Side-chain replacements in a nanobody against a Bacteroidaceae ASCH domain-containing protein

Target, an ASCH domain-containing protein from Bacteroidaceae: MNILLYADIPGLPEYVLLTRKAVTVPAIGDRLRINADRLACKFSRQVLEETPACHCFERNERTESMSVGDFLKECELAVSRREWSYEGGTPCCTLDVEVVEW

Starting nanobody (VHH): AVQLQASGGGFVQPGGSLRLSCAASGFTFSNYIFGWFRQAPGKEREFVSAIARNPDFIYYADSVKGRFTISRDNSKNTVYLQMNSLRAEDTATYYCAATNKKLYFLIDENQYHYWGQGTQVTVSS

Computed backbone of the complex, before any changes:
């Protein structure tokens, strides 16, 4: 059984596809890291590389000087909410995430 | 109901420029993500560019990056596509599309809920 697993990064126009083949999904409170370079979709990697981190995360000198993709590689996230959808025949889970450390 | 109307197509020489407009009505314009797609005869419709709601996140297909510029004017409820350095392979019917929902893939035409009529762009000598 395969689950489509996404992360919802506020501010981005699209969800970030983490994997198409999840067997289980992280629970609320679990920690995760996203390596933007390892995402399968080329266009999603492009979106993360070209979007300033300050558009999605707290604006400061660091987030103004780095991409969302760079920021995600340095930070740890916590799952705050899970949303399930069965509309497409394959279960889809979208994780709301919050920055814990970076 | 959301209605979209694309305009500004025409005939142009290679190296020339055109500006497409997509006028939108029937909604709160600032809440929508807009995309431009194009379809040449005998080919599948393909993604050209998108502009997200706020802040303005702007994305381009590799084939048009550096040549095309997408923009939006919230006071006129209009999205623009400035097309410079046009090439024969840019010949297509251009469509604007919109959605007020976050997308799984910006380039997936099936995730845009509202579509305008196409406007023809022809680039030839």
């Amino acid at each position: 059984m395969n689950i489509l697993l996404y992360a919802d990064i506020p501010g981005l126009p699209e969800y970030v596809l983490l994997t198409r083949k999840a067997v289980t999904v992280p629970a609320i409170g679990d920690r995760l890291r996203i390596n933007a370079d390892r995402l399968a979709c080329k266009f999603s990697r492009q979106v993360l590389e070209e979007t300033p981190a300050c558009h999605c995360f707290e604006r400061n000198e660091r987030t103004e000087s780095m991409s969302v993709g760079d920021f995600l590689k340095e930070c740890e996230l916590a799952v705050s909410r899970r949303e399930w959808s069965y509309e497409g025949g394959t279960p889809c889970c979208t994780l709301d995430v919050e920055v814990v450390e970076w | 109901a959301v209605q979209l109307q694309a305009s500004g197509g025409g005939f142009v020489q290679p190296g020339g420029s055109l500006r497409l407009s997509c006028a939108a009505s029937g909604f709160t314009f600032s809440n929508y993500i807009f995309g431009w797609f194009r379809q040449a005869p005998g080919k599948e419709r393909e993604f050209v560019s998108a502009i997200a709601r706020n802040p303005d996140f702007i994305y381009y297909a590799d084939s048009v990056k550096g040549r095309f510029t997408i923009s939006r004017d919230n006071s006129k409820n209009t999205v623009y596509l400035q097309m410079n350095s046009l090439r024969a392979e840019d010949t297509a019917t251009y469509y604007c599309a919109a959605t007020n929902k976050k997308l799984y893939f910006l380039i997936d035409e099936n995730q845009y809920h509202y579509w305008g009529q196409g406007t023809q762009v022809t680039v030839s000598s």

The site comprised a strand and loop running from target Y6 to Y15, together with helical residues including K42, F43, V47, E50 and H55. The nanobody's CDR3 lay along the loop and reached target F43, while CDR2 spanned target P13, T51 and H55. Framework residues D62 and K65 formed salt bridges with target K42 and E50, respectively. Numbering is sequential along each chain and follows no antibody scheme.

All structures and binding changes were computed, not measured. Each step was made on, and compared with, the best design so far, called the reference.

1. Against the starting reference, K102->Y in CDR3 likely lost on binding, by a wide margin. The lysine had formed a salt bridge with target D8, hydrogen-bonded to the backbone of target I9 and L12, and packed along the loop from L12 to Y15. Tyrosine has neither the charge nor the flexible reach for that arrangement. The variant could not be placed reliably on the target, so this explanation is an inference from what lysine had provided.

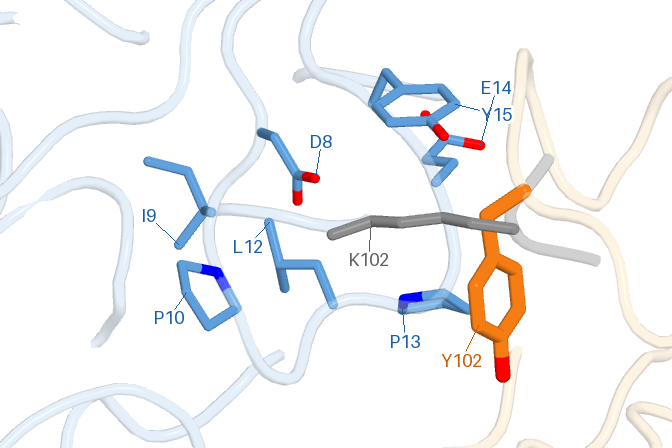
K102->Y laid onto the earlier design's pose near target D8, I9 and L12, with the old side chain gray, the new one orange and target residues blue. In every panel, a dashed line is a polar contact in that particular model; the description keeps to bonds found in a majority of the models.

2. With F105->S in place in CDR3, predicted binding rose. Phenylalanine had rested against target L17 and C41, whereas serine only grazed target E14. Giving up hydrophobic contact usually carries a cost, so the gain suggests that the ring fitted awkwardly and a small polar residue let CDR3 settle more easily. This variant became the reference.

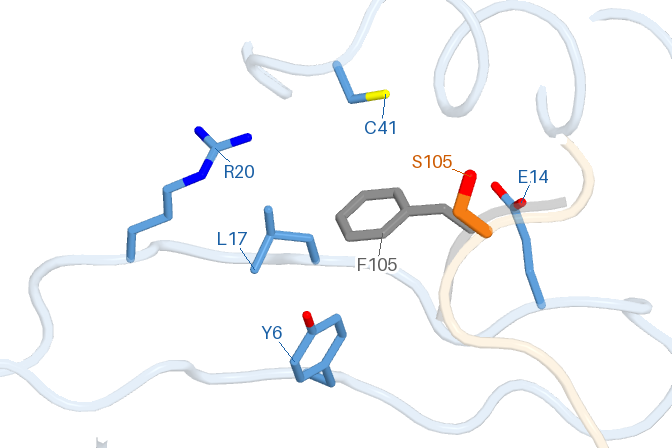
F105->S with target E14, L17 and C41 among the surrounding residues.

3. What K102->H did to modelled binding, relative to the new reference, was reduce it. Histidine still lay against target E14 and Y15, but the salt bridge to D8 and the hydrogen bonds to the I9 and L12 backbone were gone. Binder L103 also lost its backbone hydrogen bond with target P13. Being shorter and mostly neutral, histidine probably could not stand in for lysine's charged tip.

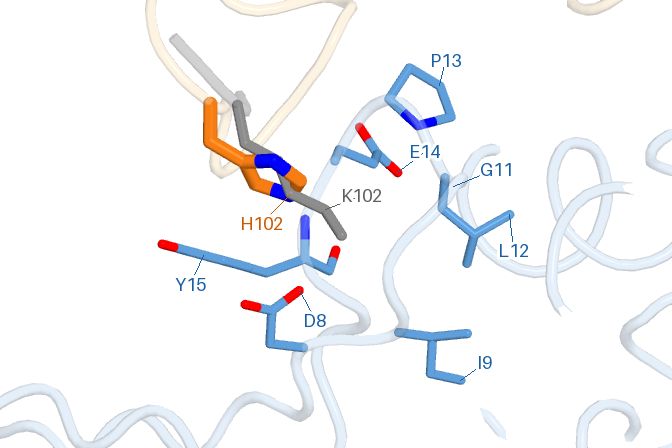
K102->H beside target D8, E14 and Y15.

4. For the K102->L variant, the interface was predicted to bind far worse, and no dependable bound arrangement emerged. Leucine can mimic part of lysine's hydrocarbon stem, but its side chain offers nothing to the carboxylate of target D8 or to the loop's backbone oxygens.

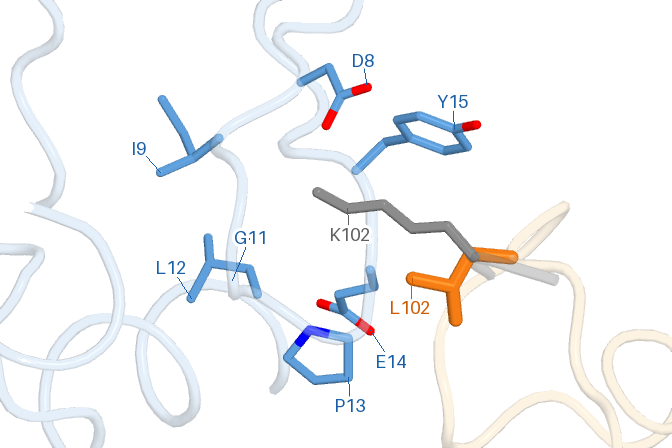
K102->L laid onto the earlier design's pose, near target D8, I9 and L12.

5. In the K102->F variant, computed recognition of the target was much poorer. The nanobody's position was uncertain, so no new contacts could be assigned. An aromatic ring might in principle pack against target P13 or Y15, but that possibility apparently did not make up for lysine's polar bonds.

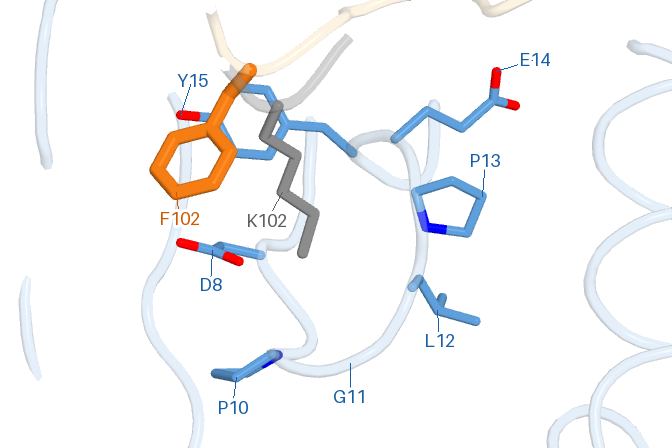
K102->F with target D8, P13, E14 and Y15.

6. Against the reference, K102->I likely lost on binding. Like histidine, isoleucine stayed in contact with target E14 and Y15 while giving up the bonds to D8, I9 and L12, which suggests that packing alone was insufficient. The contacts did not explain why it suffered less than its isomer leucine.

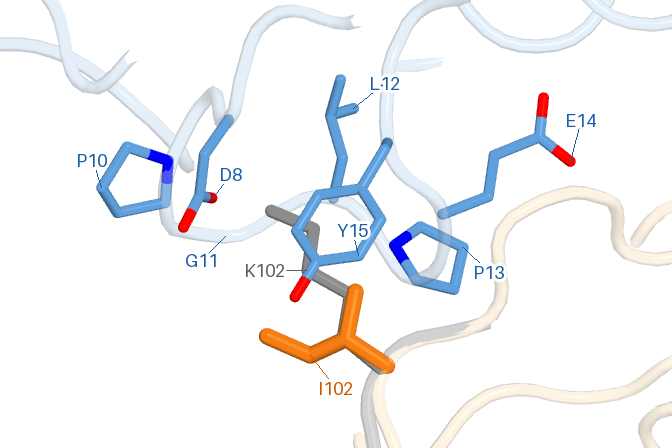
K102->I alongside target D8, E14 and Y15.

7. With Y59->K in place in CDR2, predicted binding fell. Tyrosine had packed against target P13, F43 and V47 and hydrogen-bonded to T51. Lysine kept the F43 contact and made a salt bridge with target E14. Elsewhere, binder F57 exchanged target H55 for V47, and binder I33 and F47 came away from target P13 and F43, respectively. The new charge pair apparently could not repay the loss of a ring suited to this largely hydrophobic patch.

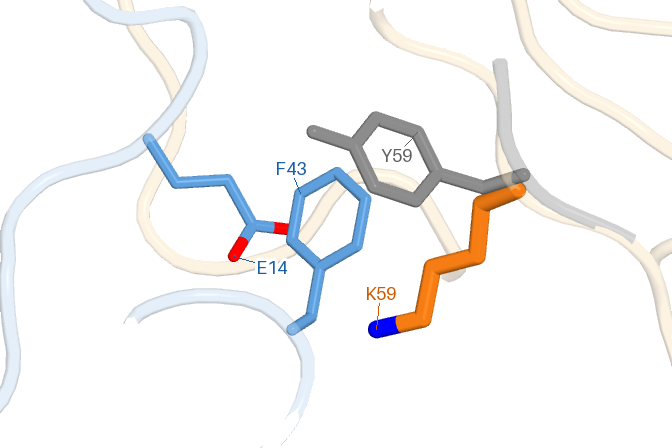
Y59->K with target E14 and F43, the old binder laid onto the new pose.

8. The expected effect of L106->F in CDR3 was to reduce binding. Leucine had touched both target P13 and F43. Phenylalanine retained F43 and the backbone hydrogen bond to target E14, but packed against E14 in place of P13. Binder I33 also lost target P13, binder F57 lost target H55, and binder Y59 lost its hydrogen bond to target T51. Such scattered losses suggest that the larger ring nudged the nanobody out of position.

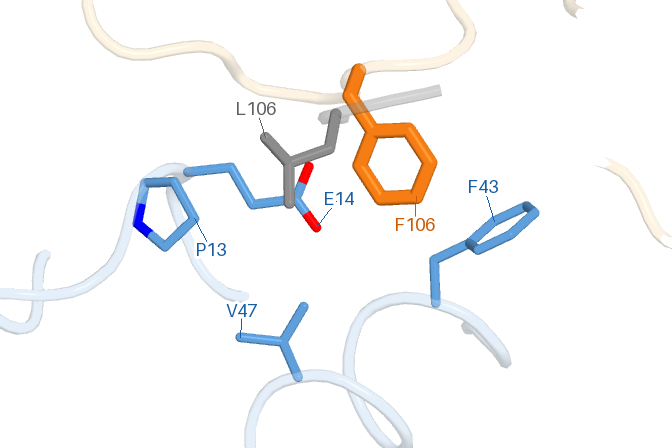
L106->F among target P13, E14, F43 and V47.

9. For the I107->R variant in CDR3, the modelled interface bound worse. Either side chain contacted target F43, but with arginine the hydrogen bond from binder Y59 to target T51 disappeared. A long, charged residue may have fitted less neatly beside F43 than compact isoleucine, disturbing CDR2 as well.

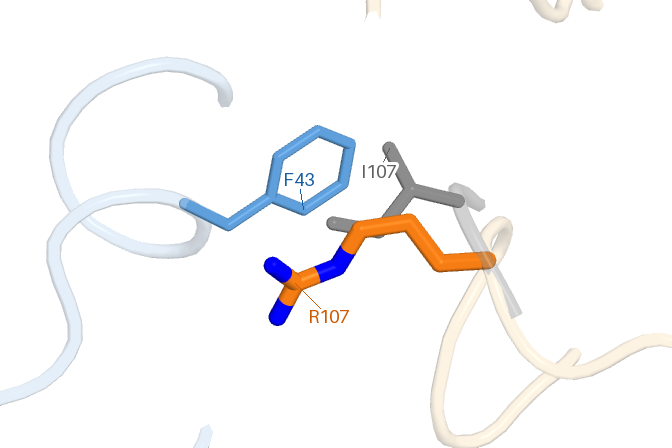
I107->R next to target F43.

10. In the Y104->F variant, predicted recognition of the target was intact, at about the level of the reference. This CDR3 ring still lay against target Y6 and Y15, although it no longer reached C92. The hydroxyl therefore seemed to contribute little. With no clear gain, the reference kept tyrosine.

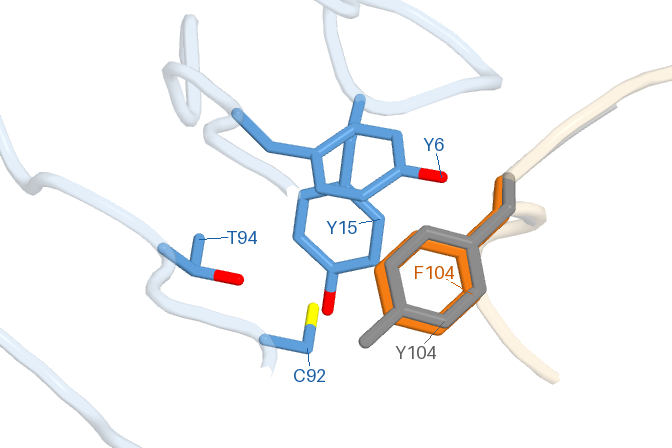
Y104->F with target Y6, Y15, C92 and T94.

11. Against the reference, K102->M likely lost heavily on binding. The variant had no trustworthy placement on the target. Methionine resembles lysine in being long, unbranched and flexible, so the result suggests that shape was not enough without the ammonium group that engaged target D8 and the loop backbone.

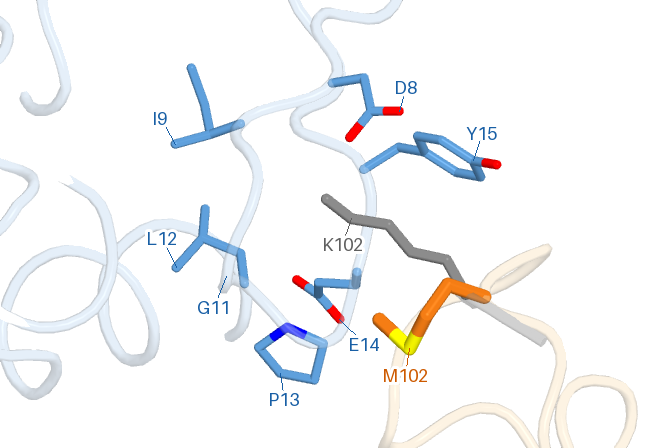
K102->M laid onto the earlier design's pose, beside target D8, I9 and L12.

12. With K102->Q in place, computed binding fell sharply, and the bound arrangement was again uncertain. Glutamine can donate hydrogen bonds, but it is neutral and shorter than lysine. The site around target D8 thus appeared to need positive charge, reach or both, beyond simple polarity.

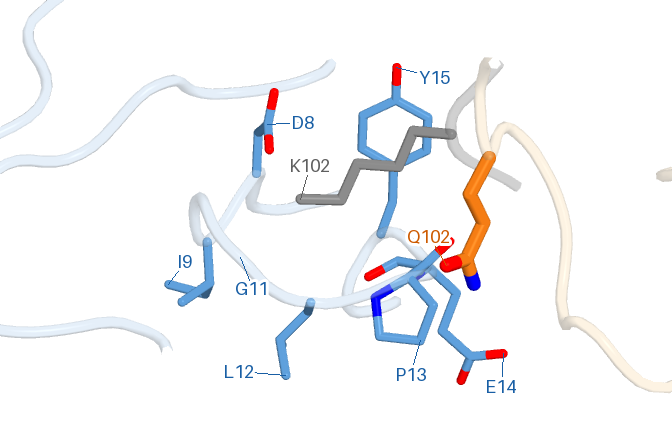
K102->Q laid onto the earlier design's pose, with target D8, I9 and L12.

13. What L103->P in CDR3 did to predicted binding was improve it greatly. Leucine had made backbone-to-backbone hydrogen bonds with target P13 and Y15. Proline, which has no amide hydrogen, lost the bond to P13, kept the one to Y15 and packed against target P13 and E14. Binder I33 also lost touch with target P13. The new packing, perhaps helped by proline holding CDR3 in a suitable shape, seemed to outweigh these losses. This variant, carrying S105 and P103, became the reference.

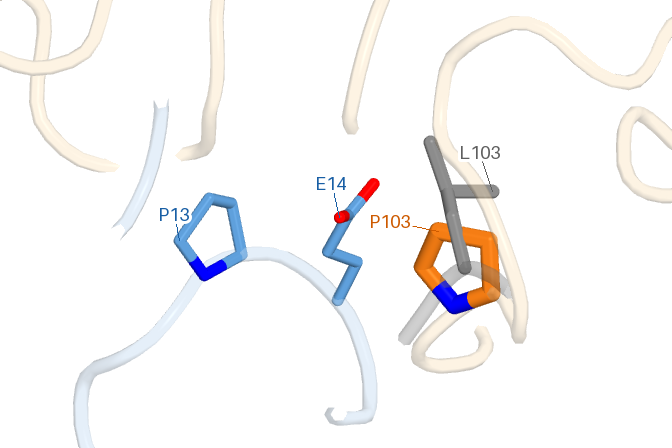
L103->P beside target P13 and E14.

14. For the S105->P variant, the interface was expected to bind far worse. Both residues merely brushed target E14, so the contacts did not explain the drop. Proline may have forced an unsuitable backbone shape here. Together with step 2, this suggests a position better served by a small, unconstraining residue.

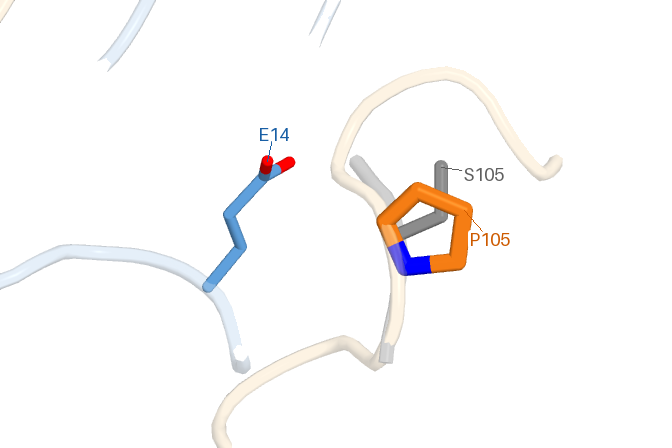
S105->P near target E14.

15. In the L106->I variant, modelled recognition of the target was poorer. Isoleucine preserved the packing against target P13 and F43 and the backbone hydrogen bond to E14, but binder Y104 lost contact with target C92. That loss alone is a weak explanation, since it was tolerated in step 10. Branching nearer the backbone may have altered the fit of CDR3, as extra bulk seemed to in step 8.

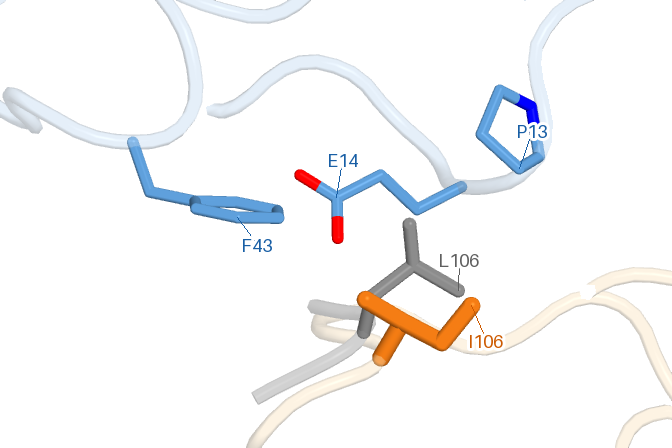
L106->I with target P13, E14 and F43.

16. Against the reference, P55->E in CDR2 likely won on binding. Although the proline had touched target H55 in the starting design, it had no lasting contact in the reference, and glutamate made none either. The gains lay elsewhere, as binder D56, F57 and K102 picked up packing against target H55, P13 and D8, respectively. The benefit was probably indirect, perhaps because removing proline let CDR2 relax toward the target. The replacement was kept.

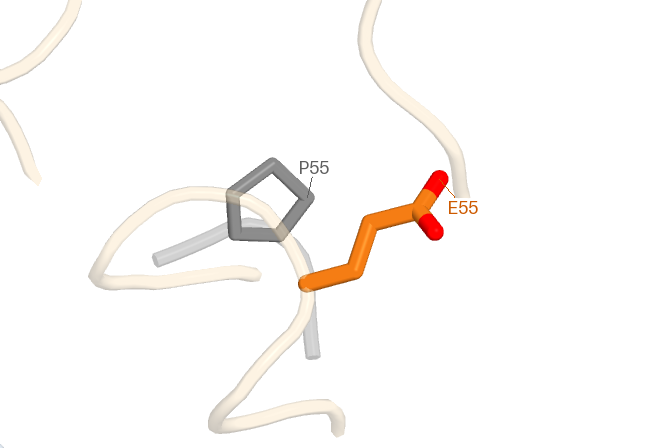
P55->E, with no target residue close enough to be drawn.

The best design carried P55->E/L103->P/F105->S. It was predicted to bind far better than the starting nanobody, and its interface was modelled with confidence.

Final nanobody: AVQLQASGGGFVQPGGSLRLSCAASGFTFSNYIFGWFRQAPGKEREFVSAIARNEDFIYYADSVKGRFTISRDNSKNTVYLQMNSLRAEDTATYYCAATNKKPYSLIDENQYHYWGQGTQVTVSS

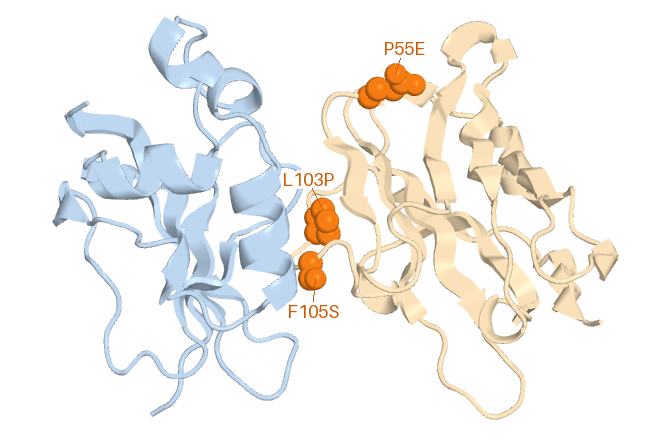
The final complex, with the target pale blue, the binder pale orange and the side chains that differ from the start as orange spheres.

Above all, the predictions favored lysine at binder position 102, pairing with target D8 and hydrogen-bonding to the backbone of I9 and L12. Every alternative tried there, whether aromatic, aliphatic or polar, did worse. Along the rest of CDR3 they favored proline at 103 against target P13 and E14, and accepted either tyrosine or phenylalanine at 104 against target Y6 and Y15. Small serine suited binder position 105, leucine at 106 bridged target P13 and F43, and isoleucine at 107 added contact with F43.

In CDR2 they favored tyrosine at 59, combining hydrophobic packing with a hydrogen bond to target T51, and glutamate over proline at 55. Binder F57 and the framework salt bridges to target K42 and E50 also belonged to the final interface, although they were never varied. The changes to avoid, by these predictions, were removal of binder K102, phenylalanine or proline at 105, a larger or beta-branched residue at 106, and long, positively charged side chains at 59 or 107.